The starting design is a helical minibinder of 74 residues, set against a phosphohistidine phosphatase from Hyphomicrobiales.

Target: MLQLILLRHAKTERSSPNGDHGRKLTDRGERDAALIGKHLRERGLVPDLALVSDSERTRQTFDIVTAQFDRTIEQHLDPELYLADSATLLKAAMKTPPPAERIMIIAHNPGMGELAHSLATLSGSPDTIDHFPTAALAVFAFDAPEWIDLNAAKAHLAYFTTPKLLRPDSDDGDD

Starting design: MLTRAEFREELAENWPGIREEYRQWLQEAREAVRREVGEGEPFTIADLLRILEAADKGRDALETKLYEKYQAAQ

Backbone model:
Amino acid sequence: MLQLILLRHAKTERSSPNGDHGRKLTDRGERDAALIGKHLRERGLVPDLALVSDSERTRQTFDIVTAQFDRTIEQHLDPELYLADSATLLKAAMKTPPPAERIMIIAHNPGMGELAHSLATLSGSPDTIDHFPTAALAVFAFDAPEWIDLNAAKAHLAYFTTPKLLRPDSDDGDD
Amino acid sequence: MLTRAEFREELAENWPGIREEYRQWLQEAREAVRREVGEGEPFTIADLLRILEAADKGRDALETKLYEKYQAAQ
């Protein structure tokens, strides 16, 4: 069984002296990324590798999320994932070589949200993922042996969450 | 001035109509692929990829028109 984790980068500053590609996470974005990373660890969802857009905000999200894990995560920086559409993101997952069975993509909307919505719809859950906010996390499972042979229509939405859903209270999230 | 890719992201964040249009194109693409593969057949990931590519193409066309209008207003 293969698992695809879709993670949108965390909350980002509106501008950067280095252009859009160089925009950095906000303080809230950093806290949200840490929260998501801790949650992935607690759920036993640590990926074998991550496909990451080469922008600053996606790289920061990777660094903070994986800092919560007990091991180093293989990172594949891919400029093709920067602001990529949904089909491009899915093709990137399908190119994953063995033995990786759980992979994570860290990239951008609208492609991430469109892919997450479409996979949820294929899984029989069309209303589950309407929005894909910053640091939103969706996990899909596929009944296939290898990523290159991903021909089965049986995608299953295994998990969906956001930083907002994980916070017990907005006050508590400010520590 | 935003690049074409940056404009796509900005539009998606600030105009919910683009998401609604995308979902309509997605549904139309799903119906077209359904007719090709037959009514009882589950969609494959290859079918989903064709569906996504068709919907992405519709979005690209609309975004191009809107981007040209944006550039002209700068």
């Amino acid at each position: 069984m293969l698992q695809l984790i879709l993670l949108r980068h965390a909350k980002t500053e509106r501008s950067s002296p280095n252009g859009d590609h160089g925009r950095k996470l906000t303080d809230r974005g950093e806290r949200d990324a840490a929260l998501i990373g801790k949650h992935l660890r607690e759920r036993g969802l640590v990926p074998d590798l991550a496909l990451v857009s080469d922008s600053e905000r996606t790289r920061q999200t990777f660094d903070i999320v994986t800092a919560q894990f007990d091991r180093t995560i293989e990172q594949h920086l891919d400029p093709e994932l920067y602001l990529a559409d949904s089909a491009t993101l899915l093709k990137a997952a399908m190119k994953t070589p063995p033995p990786a069975e759980r992979i994570m993509i860290i990239a951008h909307n609208p492609g991430m949200g469109e892919l997450a919505h479409s996979l949820a719809t294929l899984s029989g859950s069309p209303d589950t993922i309407d929005h894909f906010p910053t640091a939103a996390l969706a996990v899909f499972a596929f009944d296939a042996p290898e990523w290159i042979d991903l021909n089965a229509a049986k995608a299953h939405l295994a998990y969906f969450t956001t930083p907002k859903l994980l916070r017990p209270d907005s006050d508590d999230g400010d520590d | 001035m935003l690049t074409r890719a940056e404009f796509r992201e900005e539009l998606a964040e600030n105009w919910p109509g683009i998401r609604e249009e995308y979902r309509q194109w997605l549904q139309e693409a799903r119906e077209a692929v359904r007719r090709e593969v037959g009514e009882g057949e589950p969609f494959t990931i290859a079918d989903l990829l064709r569906i996504l590519e068709a919907a992405d193409k519709g979005r690209d066309a609309l975004e191009t028109k809107l981007y040209e209008k944006y550039q002209a207003a700068q």

The binder's third helix lays I45, L48, L49 and L52 on a largely hydrophobic target surface around L90. Its first helix reaches target R57 and L83, and its second crosses target E114 and H117. All structures and outcomes here are computed, and real binding may differ. Each trial modifies the template, the best design so far.

## Trial 1

The modeled complex suggests that I to L at position 45 with L to F at position 52 loosens binding. F52 reaches further, to target L115 and L119, but binder L48 loses L119 and L45 loses target F142. The ring may be crowding its neighbor. The template stays.

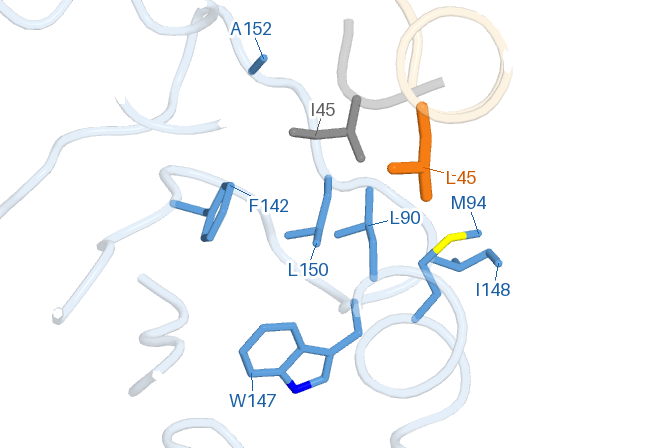
I to L at position 45 near target L90 and F142, with the old side chain gray, the new orange and the target blue. The close-ups each come from a single predicted structure, whose polar contacts are dashed; a bond that most other predictions lack is treated as absent in the text.

## Trial 2

Against the template, F to L at position 43 is predicted to give a better binder, and is carried forward. The smaller loop residue only grazes target L122, and binder D56 loses its hydrogen bonds to target S86 and A87. These contacts do not explain the gain.

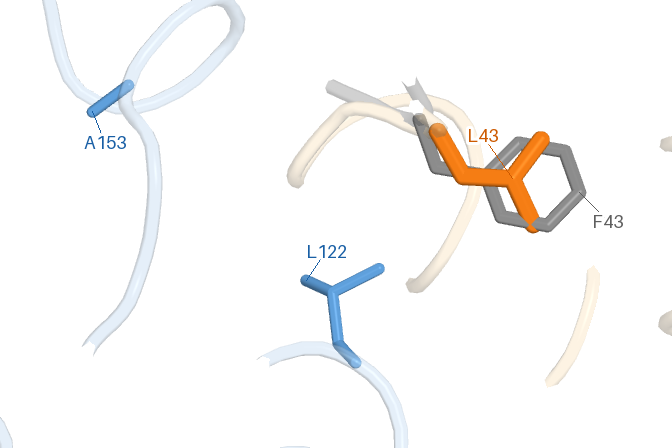
F to L at position 43, with target L122 and A153.

## Trial 3

With E to R at position 9, L to I at 48, L to F at 52 and R to L at 59, the predicted grip is looser. The pose shifts, and position 9 loses its salt bridges to target R23 and R57. Charge reversal beside these arginines is a plausible cause, though not isolated. The template stands.

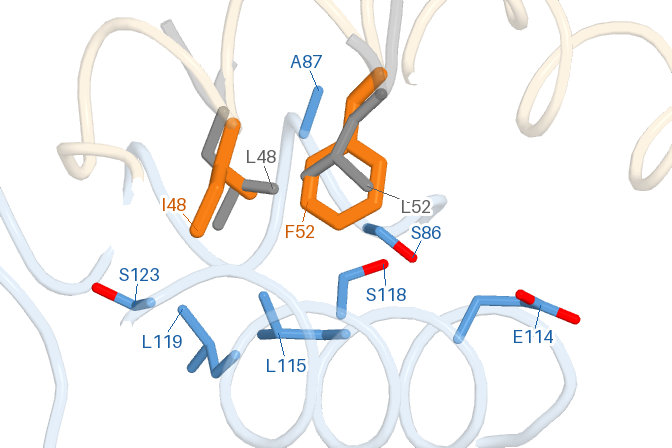
L to F at position 52 and L to I at 48, near target L115, S118 and L119.

## Trial 4

When Y to R at position 22, R to I at 30, L to F at 43 and R to M at 59 are applied, binding should weaken. R22 adds a salt bridge to target E114 and I30 rests on target S118 and T121. These gains may not offset losing the ring at 22 and undoing the mutation at 43. None is kept.

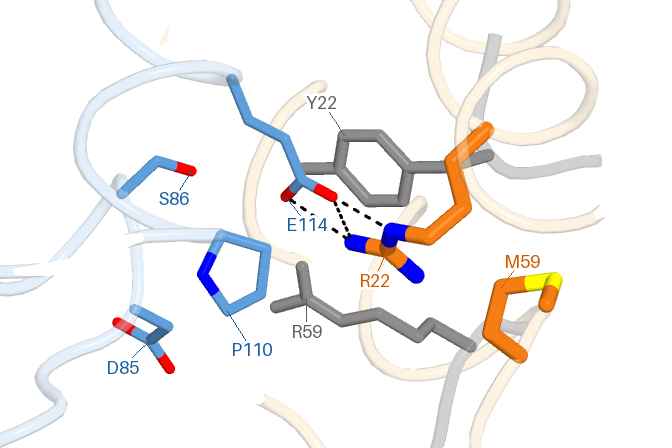
Y to R at position 22 and R to M at 59, near target P110 and E114.

## Trial 5

Once R to P at position 19, Y to L at 22, Q to E at 24 and I to P at 45 are introduced, the modeled interaction weakens sharply. The binder shifts, and position 45 loses target L90, F142 and its backbone hydrogen bond to N151. Proline lacks an amide hydrogen, and either new proline could distort its helix. The template stays.

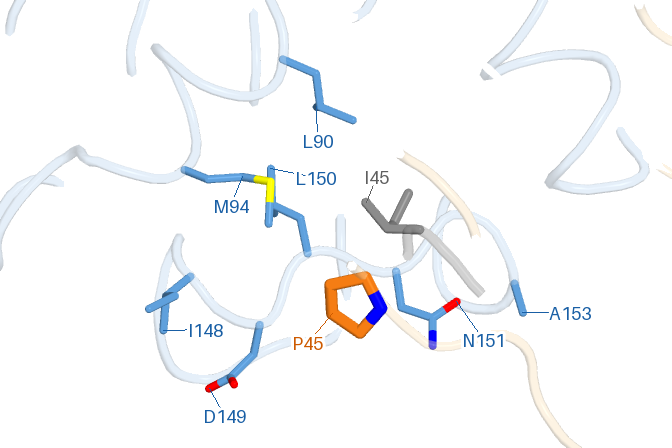
I to P at position 45, near target L90, L150 and N151.

## Trial 6

Modeling suggests that E to F at position 9, I to L at 45, L to K at 48 and L to N at 52 greatly loosen binding. No reliable placement emerges, so new contacts cannot be read. Charged and polar groups probably suit the surface around target L119 poorly, and position 9 loses its acid too. All are dropped.

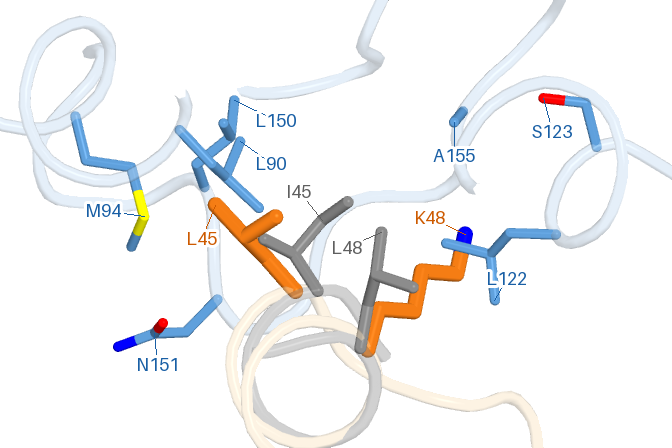
I to L at position 45 and L to K at 48, with the variant laid onto the earlier pose near target L90 and L122.

## Trial 7

Together, E to Q at position 21, Y to F at 22, T to V at 44 and D to N at 56 are predicted to improve binding, and enter the template. N56 removes a like charge beside target D85. V44 lies against target A152 and A153, and binder I45 moves its backbone hydrogen bond from N151 to A153. F22 still covers target E114, while Q21 makes no lasting contact. Relieved repulsion and better loop packing could both contribute.

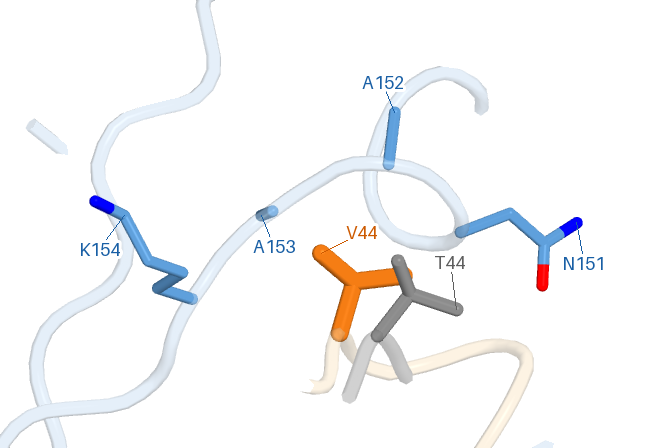
T to V at position 44, beside target N151 to K154.

## Trial 8

With R to I at position 30 and R to M at 59, the computed grip is tighter, and both are kept. Neither new side chain makes much contact. Position 59 gives up its salt bridge to target E114 and binder R8 takes it over, while binder L26 and L48 gain target S118 and L90. The benefit seems indirect, and suggests that trial 4 suffered from its other mutations.

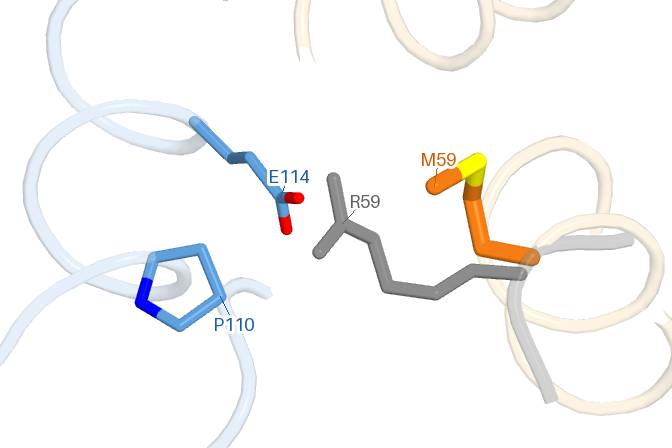
R to M at position 59, near target P110 and E114.

## Trial 9

When E to Q at position 6, E to D at 9, E to L at 13 and F to M at 22 are applied, binding should weaken greatly. The first helix loses its hold on target D20, R57 and L83, and its salt bridge to target R8. D9 keeps the charge but may be too short to reach R57. The template stands.

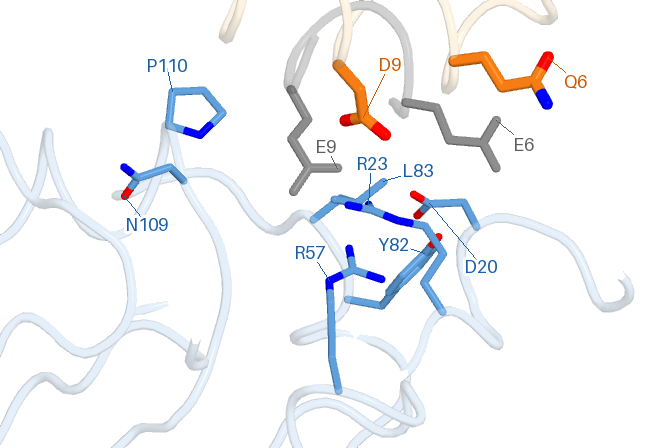
E to D at position 9 and E to Q at 6, near target D20, R57 and L83.

## Trial 10

Once L to H at position 26 is introduced, the predicted interaction is essentially unaltered. Histidine hydrogen-bonds to target S118 and touches T121, while binder L48 loses target L90. This polar patch appears to accept either side chain. The template keeps leucine.

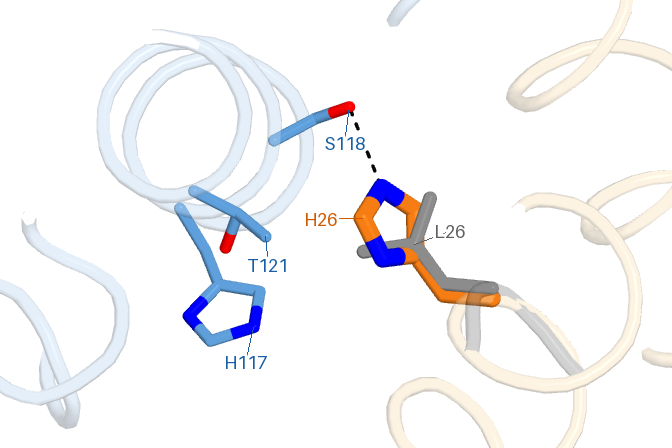
L to H at position 26, near target H117, S118 and T121.

## Trial 11

The modeled complex suggests that E to S at position 13 barely changes binding. Serine gives up the salt bridge to target R8, so that pairing apparently contributes little. Glutamate remains.

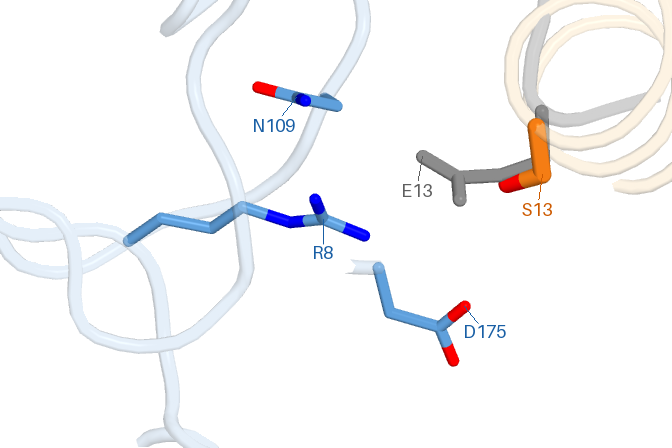
E to S at position 13, near target R8 and N109.

## Trial 12

E to N at position 13 with F to V at 22 is predicted to give a far poorer binder. V22 still touches target E114, but the salt bridges from binder R8 to E114 and binder R23 to target D130 disappear. Since position 13 tolerates serine, the lost ring is the likelier cause. Neither mutation is kept.

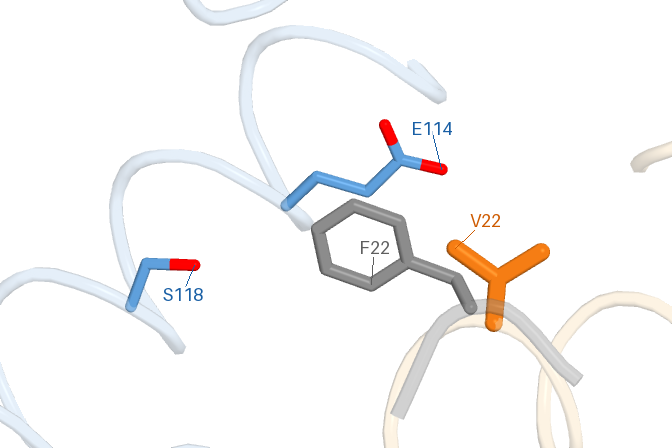
F to V at position 22, near target E114 and S118.

## Trial 13

With F to M at position 22 and I to M at 45, the modeled grip is looser. M45 gains target L119 and A155 but leaves L90, and binder R23 replaces binder R8 at target E114. Flexible methionines may reach further yet fit less snugly than the originals. The template stays.

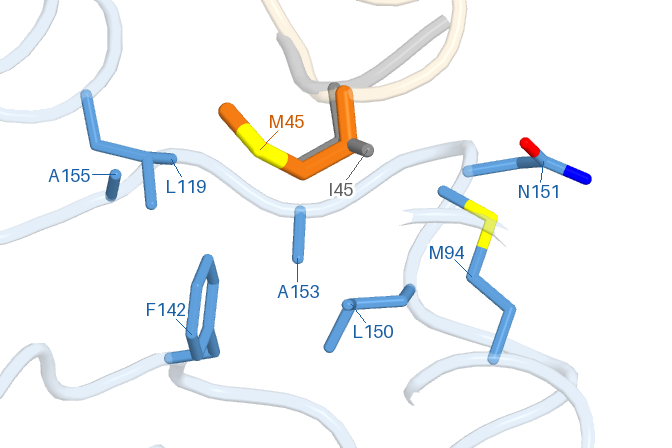
I to M at position 45, among target L119, F142 and L150.

## Trial 14

When E to Q at position 6 is applied alone, binding should stay about the same. Glutamine still touches target D20, and removing the like charge brings no clear benefit. This points to the other mutations in trial 9. The template keeps E6.

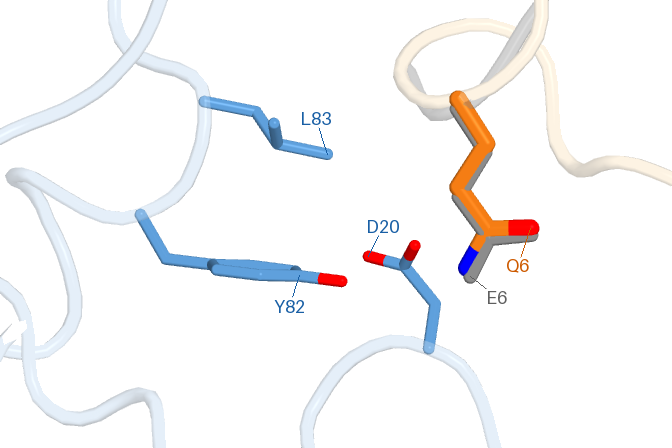
E to Q at position 6, near target D20 and L83.

## Trial 15

Once R to L at position 23 and L to F at 49 are introduced, the computed interaction is much as before. Binder R19 takes over the salt bridge to target D130. F49 adds target A87, but binder I45 loses target L90 and binder E53 loses K91. Gains and losses may cancel, and the template stands.

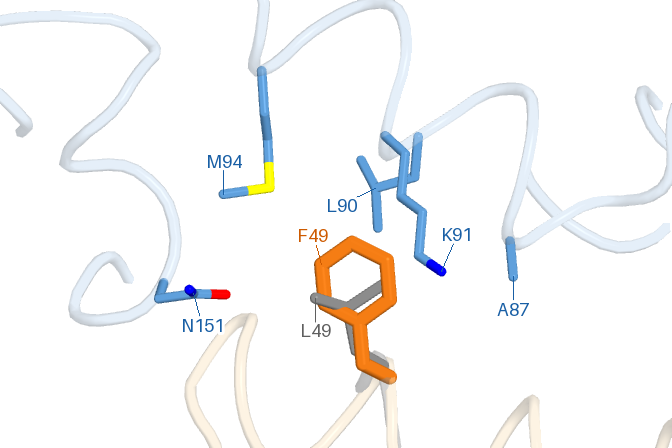
L to F at position 49, near target A87, L90, K91 and M94.

## Trial 16

The modeled complex suggests that E to M at position 13 with I to D at 45 loosens binding. Neither new residue holds the target, and binder L43 loses target L122. Aspartate probably avoids the hydrophobic pocket, where burying its charge would be costly. Both are dropped.

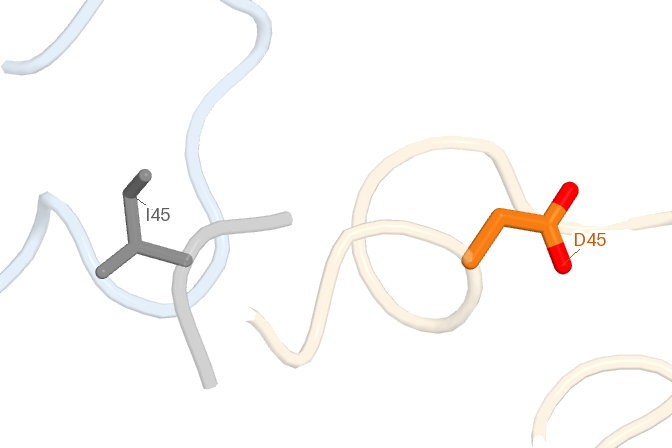
I to D at position 45, with the old binder laid onto the new pose and no target residue close enough to draw.

## What the target wants

The best design is the template from trial 8, with a confidently modeled interface and far better predicted binding than the start.

Final design: MLTRAEFREELAENWPGIREQFRQWLQEAIEAVRREVGEGEPLVIADLLRILEAANKGMDALETKLYEKYQAAQ

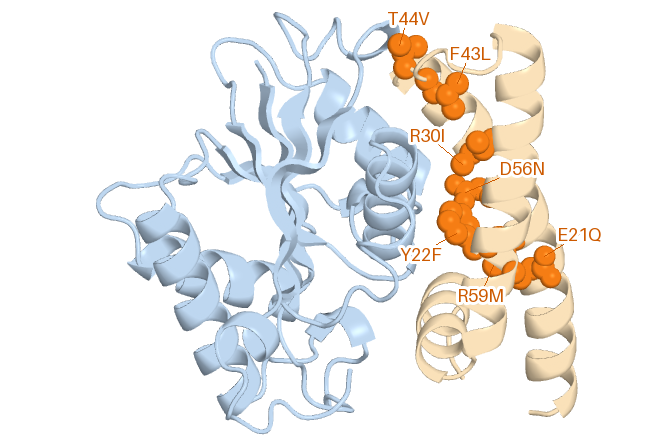
The final complex, with the target pale blue, the binder pale orange and changed side chains as orange spheres.

The predictions favor a hydrophobic third helix, with I45 among target L90, F142 and L150, and leucines at 48 and 52 beside it. They also favor an aromatic ring at 22 over target E114 and a full-length glutamate at 9 facing target R57. Every variant altering these features fares worse, although each carries other mutations too.

Around this core, the model prefers leucine to phenylalanine at 43. Valine at 44 and uncharged residues at 30, 56 and 59 help as parts of groups. Positions 6, 13 and 26 tolerate the single substitutions tried, and 23 and 49 tolerate a paired change. The predictions argue against prolines in the contacting helices, charges on the hydrophobic face and extra bulk at 52, even where a mutation adds contacts.